# Fitting an antibody to the charged face of a Nudix hydrolase

This site asks a binder to cover hydrophobic side chains while satisfying the acids and arginines interspersed among them, since burying a charge without a partner is costly. The target is a Nudix hydrolase domain-containing protein from Actinomycetes, and the binder is an antibody Fv. All structures here are computational predictions, and every outcome is calculated from the modelled interface rather than measured.

Target: MEPVLEFTDYDTRLGAYAVVVRDGHVLLALWDEPEVPILMWSLPGGGVELDETPAEGAIREVREETGYDVELTGLLGVETFVMAPEKRFERVGDRPQKNVQVVYEATVTGGELTHELGGSTSEARWIPLAEVPALDRIGLIRKFIG

Starting Fv: VH: EVQLQQSGPELVKPGASVKMSCKASGYTFTDFYMHWVKQKPGQGLEWIGYIDPDDGYTKYNEKFKGKATLTSDKSSSTAYMELSSLTSEDSAVYYCARGTPMGYWGQGTLVTVSA VL: DIVMTQSPATLSVTPGDRVSLSCRASQSVSFFVHWYRQKSHESPRLLIKYASRLHSGIPSRFSGSGSGSDFTLSINSVEPEDVGVYYCQNTFAGHSTFGSGTKLEIK

Predicted structure:
Amino acid sequence: MEPVLEFTDYDTRLGAYAVVVRDGHVLLALWDEPEVPILMWSLPGGGVELDETPAEGAIREVREETGYDVELTGLLGVETFVMAPEKRFERVGDRPQKNVQVVYEATVTGGELTHELGGSTSEARWIPLAEVPALDRIGLIRKFIG
Amino acid sequence: EVQLQQSGPELVKPGASVKMSCKASGYTFTDFYMHWVKQKPGQGLEWIGYIDPDDGYTKYNEKFKGKATLTSDKSSSTAYMELSSLTSEDSAVYYCARGTPMGYWGQGTLVTVSA
Amino acid sequence: DIVMTQSPATLSVTPGDRVSLSCRASQSVSFFVHWYRQKSHESPRLLIKYASRLHSGIPSRFSGSGSGSDFTLSINSVEPEDVGVYYCQNTFAGHSTFGSGTKLEIK
């Protein structure tokens, strides 16, 4: 019988993400990391910093990754997964990581789409909703969009 | 690090079936679509279809419906393609390729249909 | 089906030349076009993804441009190892079509 881990026996990473839909398109970010190796579509978002709420983190990450200012219009859900110790980069301790992903719905209130062309590891684009099932994409996209 | 190892060449009779494999390593098998591509000798590339290894969903080029059947096995990280009712038109190299777009390709499986 | 028309069918060049390969879709495919090179007796290799994004490990002499229905692969200074057949591919609407290819040869 394997022991049940106490919350002090694993690390937790809190991420916040946004689903932004406009004119039949969803705002996605390309995750292009050849050394991992990953090439797949992701939601704009990322780690929530110590001094911000998940809502603030989602808005900040959308601005950083896409150039848009957004207003959050709802909470779509919270998802979790456990990253085994052997799949982590070196960290404090050699422990599993519980990833907590807070997903918001949002609308654009300002800014303009910015992205690098020709070789960036990050690129944001508007994707027709009908195209989403054909993409290699993270599980959050599958869960909340399709 | 990513590797797609395809099964060896096949010599088969007209009317038979053949099932080939594509074993994946170096990544999480269920995270990416697996595509299959046909290339006849001296000719171009022809997309057959893809399988989503996560849930088994398949999409086929209409030309290959009824000819090709795509499956996968999560536990062995292996994708399969079966070709049925073989004719000389099915003689080709068949590739598996990971992802959309196809960043990683297998070495190809040569199928020769000979009476 | 969306037809991807490549031109020219064959291109004979001298090392150092700047070349452009054309790929036209029969209807708009937005930016869902990718480019591959296949050397003799090898598997295809991805060069350009999503019209203009250089794939990791591909030399910077390769570039891609276009959107909608007209796409171009450019090599700003051809090298001898660039010999091969170049294919464009559309992946719009979950269906894939390859062009017929452009063969690049060294004179």
């Amino acid at each position: 019988m394997e022991p049940v881990l106490e919350f002090t026996d694993y690390d937790t990473r809190l991420g916040a993400y946004a689903v932004v839909v406009r004119d039949g398109h969803v705002l996605l970010a390309l995750w292009d990391e050849p050394e991992v190796p990953i090439l797949m579509w992701s939601l704009p978002g990322g780690g929530v910093e110590l001094d911000e709420t998940p809502a603030e983190g989602a808005i900040r990450e959308v601005r950083e990754e896409t150039g848009y200012d957004v207003e959050l219009t709802g909470l779509l859900g919270v998802e979790t997964f456990v990253m085994a110790p052997e799949k982590r980069f070196e960290r404090v301790g050699d422990r599993p990581q519980k990833n907590v992903q807070v997903v918001y719905e949002a609308t654009v209130t300002g800014g303009e789409l910015t992205h690098e062309l020709g070789g960036s590891t990050s690129e944001a684009r508007w994707i027709p909703l009908a195209e989403v099932p054909a993409l290699d994409r993270i599980g959050l996209i599958r869960k909340f969009i399709g | 690090e990513v590797q797609l190892q395809q099964s060896g060449p096949e010599l088969v009779k007209p009317g038979a079936s053949v099932k080939m494999s594509c074993k994946a390593s170096g990544y999480t098998f269920t995270d990416f679509y697996m595509h299959w591509v046909k290339q006849k000798p001296g000719q171009g590339l022809e997309w057959i279809g893809y399988i989503d290894p996560d849930d088994g969903y398949t999409k086929y080029n209409e030309k290959f419906k009824g000819k090709a059947t795509l499956t996968s096995d999560k536990s062995s990280s292996t994708a399969y393609m079966e070709l049925s009712s073989l004719t000389s038109e099915d003689s080709a190299v068949y590739y598996c390729a990971r992802g959309t777009p196809m960043g990683y390709w297998g070495q190809g499986t040569l199928v020769t249909v000979s009476a | 089906d969306i037809v991807m028309t490549q031109s020219p069918a064959t291109l004979s060049v001298t090392p150092g030349d700047r070349v452009s390969l054309s790929c036209r879709a029969s209807q708009s495919v937005s930016f869902f076009v990718h480019w591959y090179r296949q050397k003799s007796h090898e598997s295809p290799r991805l060069l350009i993804k999503y019209a203009s994004r250089l794939h990791s490990g591909i030399p910077s002499r390769f570039s891609g441009s276009g959107s909608g229905s007209d796409f171009t692969l450019s090599i700003n200074s051809v090298e001898p190892e660039d010999v091969g057949v170049y294919y464009c591919q559309n992946t719009f609407a979950g269906h894939s079509t390859f062009g017929s290819g452009t063969k690049l040869e060294i004179k």

Numbering runs sequentially along each chain, not by an antibody scheme. Each variant is compared with the baseline, the best design so far.

## CDR-H3 and the light-chain aromatics

With heavy Arg98→Ala + light Phe31→Trp + light Ser52→Leu, computed binding goes down sharply. Originally, light Phe31 rests against target Arg125 and Ile127, heavy Arg98 grazes target Pro37 and Leu39, and light Ser52 skims target Leu117, Gly118 and Arg125. The variant cannot be placed reliably, so crowding by the larger light-chain residues is only a guess.

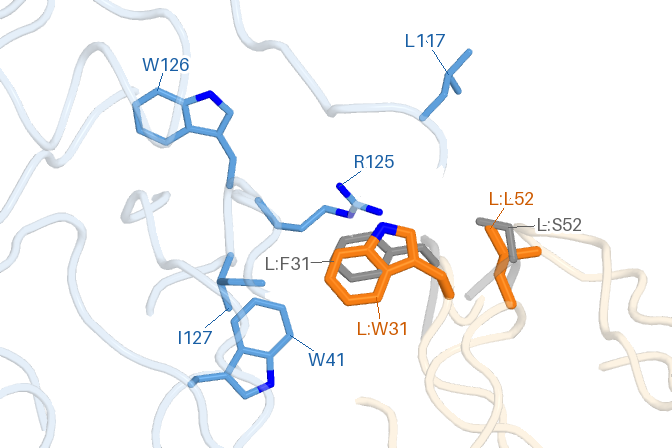
Light Phe31→Trp + light Ser52→Leu near target Trp41, Arg125 and Ile127, with old side chains gray, new ones orange and target residues blue. Dashes in these pictures mark polar contacts in a single prediction; only those that persist from model to model count as bonds in the text.

Heavy Thr100→Ser is predicted to improve binding, and becomes the baseline. Both residues hydrogen-bond to target Asp136 through their backbone, so the contacts do not explain the gain. Shedding a methyl group may let CDR-H3 settle more comfortably.

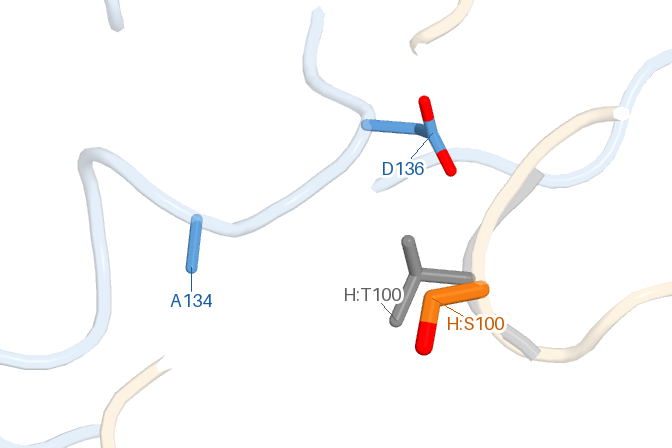
Heavy Thr100→Ser beside target Ala134 and Asp136.

Light Phe32→Asp is predicted to be severely damaging. The CDR-L1 ring lies against target Ile127, whereas the variant has no dependable binding mode. Aspartate plausibly both removes hydrophobic cover and brings negative charge near target Glu131.

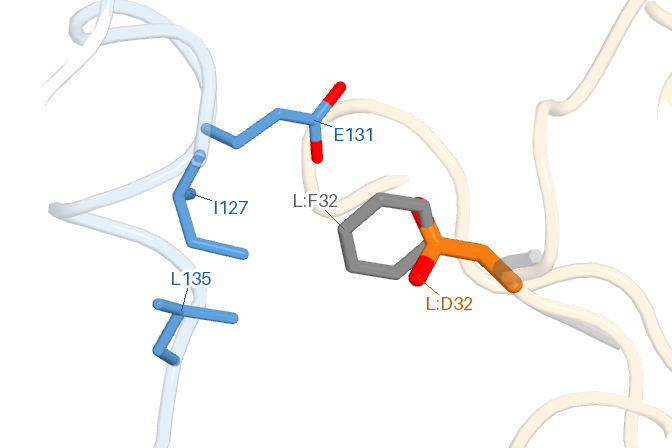
Light Phe32→Asp, laid onto the earlier pose, with target Ile127, Glu131 and Leu135.

Computed binding also drops steeply for heavy Asp31→Val + light Tyr50→Phe + light Ala93→Val. In the baseline, light Tyr50 covers target Leu30 and Trp41 and hydrogen-bonds to the latter. The light Ala93 backbone bonds to target Glu131, and heavy Asp31 brushes target Met40 and Asp136. Losing the tyrosine hydroxyl is a reasonable suspect, but the pose is uncertain and no mutation is isolated.

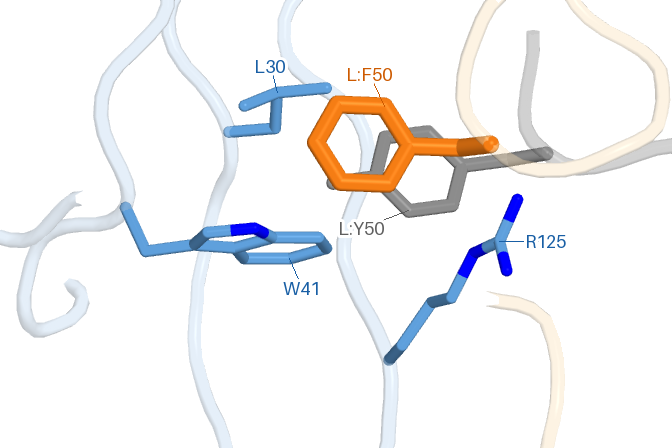
Light Tyr50→Phe among target Leu30, Trp41 and Arg125.

## The heavy chain near target Arg142

Heavy Tyr33→Lys + light Val33→Leu is predicted to be advantageous, and both mutations are carried forward. Like the tyrosine, the lysine bonds to the target Pro133 backbone, touches target Ala134 and offers its own backbone to target Asp136. It gives up a hydrogen bond to target Arg137 but adds one to the target Leu135 backbone, while heavy Asp54 gains a salt bridge to target Arg142.

An ammonium group suits exposed backbone carbonyls, which may offset the like charge of target Arg137 and Arg142 nearby. Light residue 33 makes no consistent target contact in either form, though it could act indirectly.

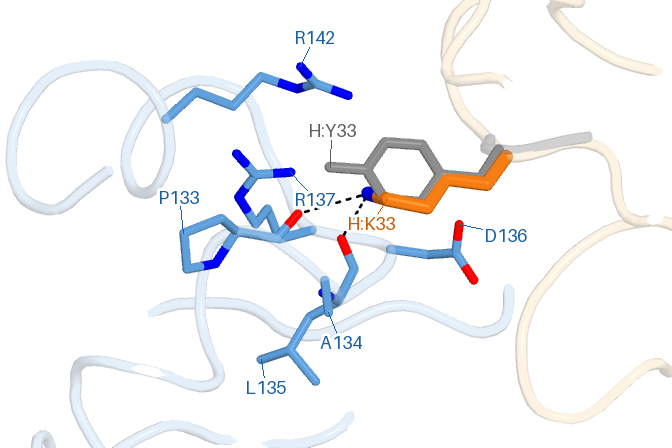
Heavy Tyr33→Lys with target Pro133 through Arg137, and Arg142.

Heavy Phe32→Tyr + heavy Asp52→Asn + light Phe32→Leu is predicted to impair binding. The tyrosine adds a hydrogen bond to the target Leu39 backbone but leaves target Ile38. Neutral heavy Asn52 loses the salt bridge to target Arg142, and light Leu32 only grazes target Glu131, where the ring engaged both that residue and Ile127. These losses probably outweigh the new bond.

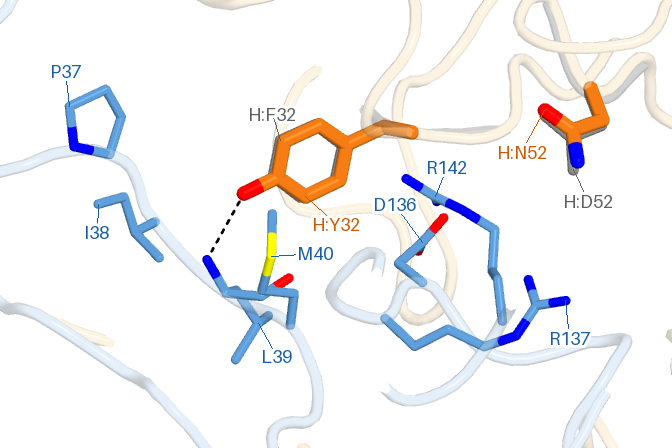
Heavy Phe32→Tyr + heavy Asp52→Asn with target Leu39, Met40, Asp136 and Arg142.

For heavy Asp52→Ser + light Arg53→Ile, computed binding falls a long way. The serine drops the salt bridge to target Arg142. Light Arg53 lay against target Leu30 and Asp32 and paired with target Asp32 and Glu123, while isoleucine merely touches Glu123. Stripping charge pairs from both chains likely explains the fall.

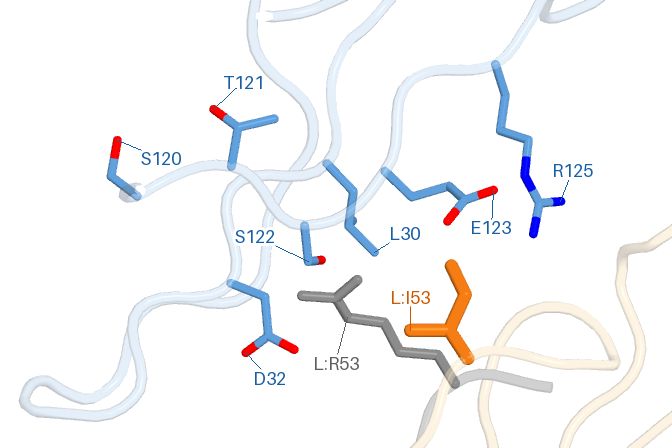
Light Arg53→Ile near target Leu30, Asp32 and Glu123.

## CDR-L2 and the target's strands

Light Phe31→Tyr + light Arg53→Tyr sends computed binding down, and the Fv docks differently. Light residue 31 leaves target Trp41, Arg125 and Ile127 for Val21, Asp23, Gly24 and Leu129. Light residue 53 trades its salt bridges for contact with target Pro128 and Ala130. Without the arginine's charge, the original orientation may be less favored.

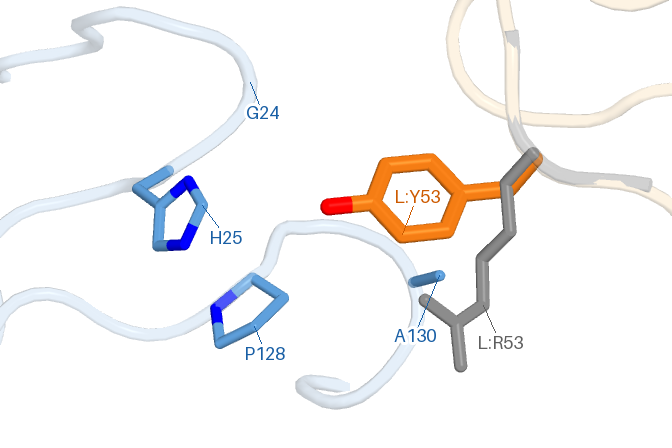
Light Arg53→Tyr, with the old binder laid onto the new pose, near target Gly24, His25, Pro128 and Ala130.

Heavy Asp31→Leu + heavy Phe32→Tyr + light Tyr50→Gln is predicted to impair binding greatly. The leucine keeps the aspartate's contact with target Met40, and the tyrosine bonds to the target Leu39 backbone. Light Gln50 still touches target Leu30 and Trp41, but exchanges the Trp41 hydrogen bond for one from its own backbone to target Arg125. Light Arg53 also loses its salt bridge to target Asp32, suggesting that the tyrosine at light 50 helps organize its neighbors.

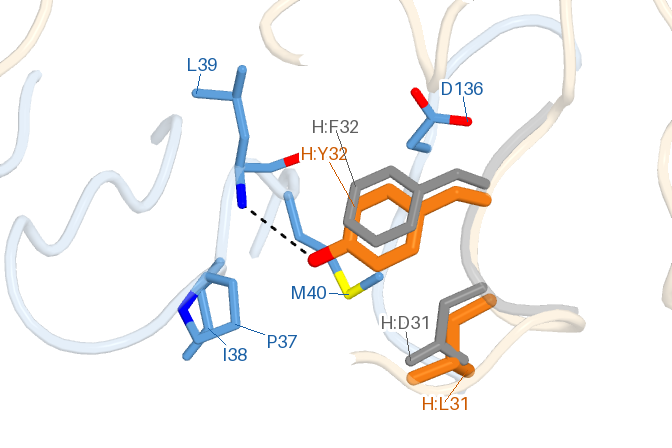
Heavy Asp31→Leu + heavy Phe32→Tyr against target Pro37 through Met40, and Asp136.

A large loss of computed binding follows light Tyr50→Arg + light Ser56→Val. The baseline serine touches target Pro34, but the variant's contacts are unknown because it docks unconvincingly. Arginine is probably a poor substitute for a ring over target Leu30 and Trp41, especially near target Arg125.

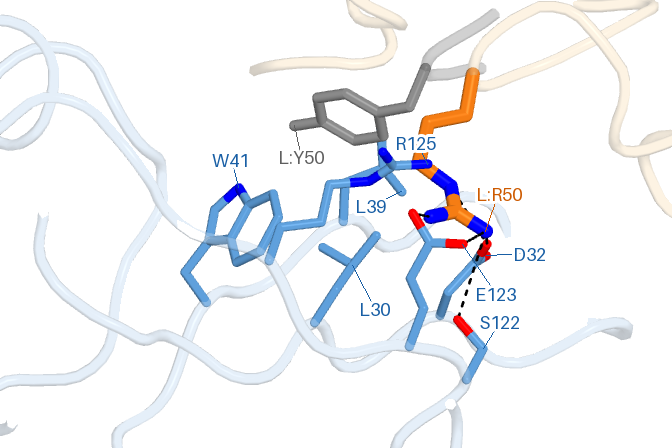
Light Tyr50→Arg near target Leu30, Trp41, Glu123 and Arg125.

Heavy Phe32→Tyr + light Arg53→Met is predicted to be very damaging, and yields no trustworthy complex. Methionine approaches arginine's length but cannot pair with target Asp32 and Glu123. That fits the other replacements at light 53, although none is tested alone.

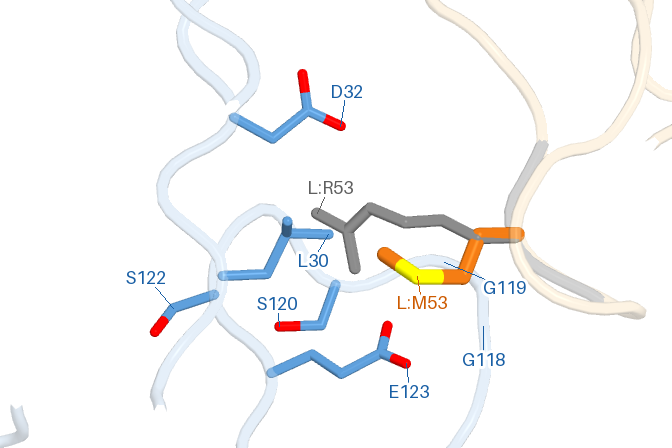
Light Arg53→Met, laid onto the earlier pose, near target Leu30, Asp32 and Glu123.

## The heavy loops around target Asp136

Computed binding goes down with heavy Phe32→Tyr + heavy Lys33→Gln + light Thr91→Ser. The tyrosine again finds the target Leu39 backbone, and light residue 91 loses a marginal contact with target Glu131. Glutamine escapes the like-charge repulsion and keeps the backbone bond to target Asp136, but bonds to the backbone of target Ala134 instead of Pro133 and Leu135. The lysine's bonds appear worth their electrostatic price.

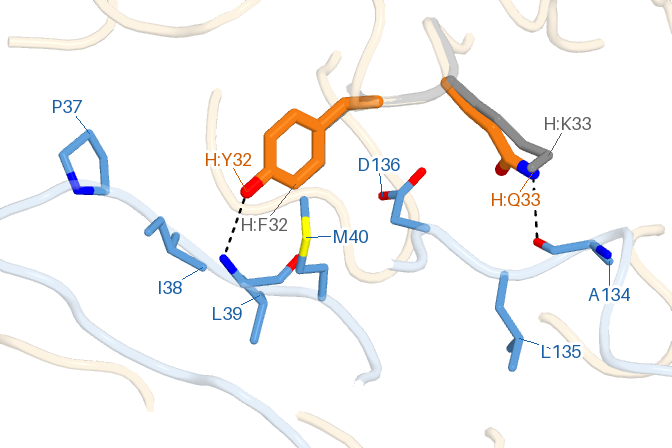
Heavy Phe32→Tyr + heavy Lys33→Gln with target Leu39, Met40 and Ala134 through Asp136.

Heavy Phe32→Tyr + heavy Pro53→Ile + light Phe92→Thr is predicted to improve binding, and all three join the baseline. The tyrosine trades nonpolar contact with target Ile38 and Leu39 for the Leu39 backbone bond, staying against target Met40 and Asp136. Heavy residue 53 has no lasting target contact before or after, and light Thr92 only brushes target Glu131, where phenylalanine rested. The hydrogen bond may pay off now that the surrounding anchors survive, but its share cannot be separated.

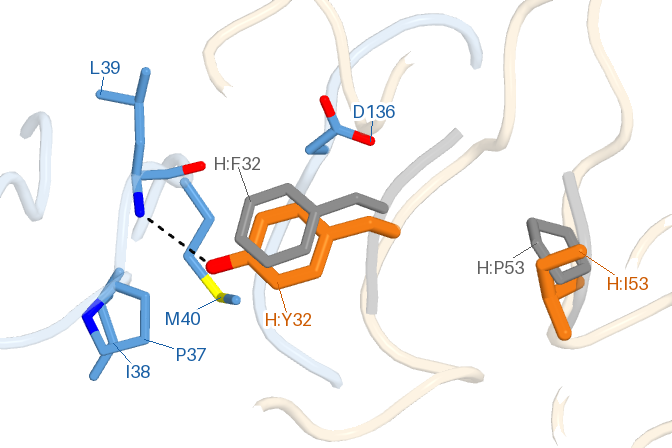
Heavy Phe32→Tyr + heavy Pro53→Ile with target Pro37 through Met40, and Asp136.

Heavy Thr30→Asn + heavy Gly99→Thr + heavy Pro101→Ile is predicted to be highly damaging, leaving the pose unresolved. In the baseline, heavy Thr30 makes no regular contact, heavy Gly99 grazes target Asp136 and heavy Pro101 lies against target Leu39. Replacing both glycine and proline with branched residues could reshape CDR-H3.

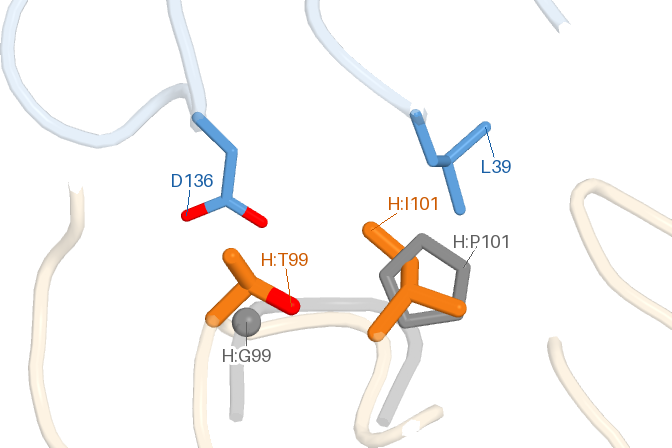
Heavy Gly99→Thr + heavy Pro101→Ile beside target Leu39 and Asp136.

## The interface as a whole

The best design carries heavy Phe32→Tyr + Tyr33→Lys + Pro53→Ile + Thr100→Ser and light Val33→Leu + Phe92→Thr. Its computed binding is far better than at the start, and its interface is modelled with confidence.

Final Fv: VH: EVQLQQSGPELVKPGASVKMSCKASGYTFTDYKMHWVKQKPGQGLEWIGYIDIDDGYTKYNEKFKGKATLTSDKSSSTAYMELSSLTSEDSAVYYCARGSPMGYWGQGTLVTVSA VL: DIVMTQSPATLSVTPGDRVSLSCRASQSVSFFLHWYRQKSHESPRLLIKYASRLHSGIPSRFSGSGSGSDFTLSINSVEPEDVGVYYCQNTTAGHSTFGSGTKLEIK

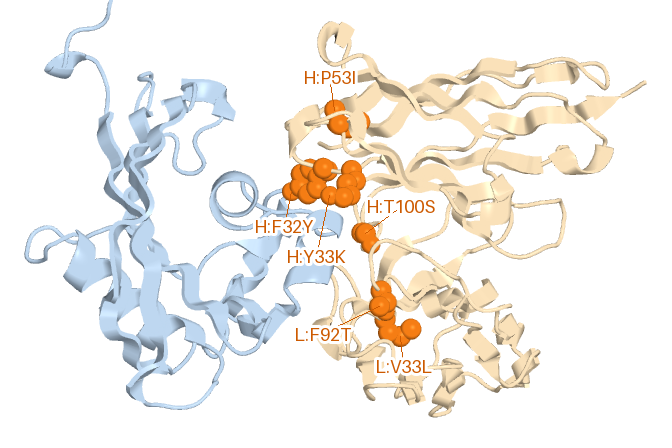
The final complex, with the target pale blue, the binder pale orange and side chains that differ from the start as orange spheres.

The predictions favor complementary charges on both chains: light Arg53 for target Asp32 and Glu123, and heavy Asp52 and Asp54 for target Arg142. They favor aromatic cover from light Tyr50 over target Leu30 and Trp41, light Phe31 over target Trp41, Arg125 and Ile127, and light Phe32 by target Glu131. Exposed target backbone appears to suit hydrogen-bond donors, with heavy Tyr32 at Leu39 and heavy Lys33 at Pro133 and Leu135. Beside target Asp136, serine is preferred to threonine at heavy 100.

The clearest thing to avoid is an acid at light 32. On evidence from combined mutations only, the predictions also argue against neutralizing heavy Asp52 or light Arg53, replacing light Tyr50, or adding bulk to the short CDR-H3.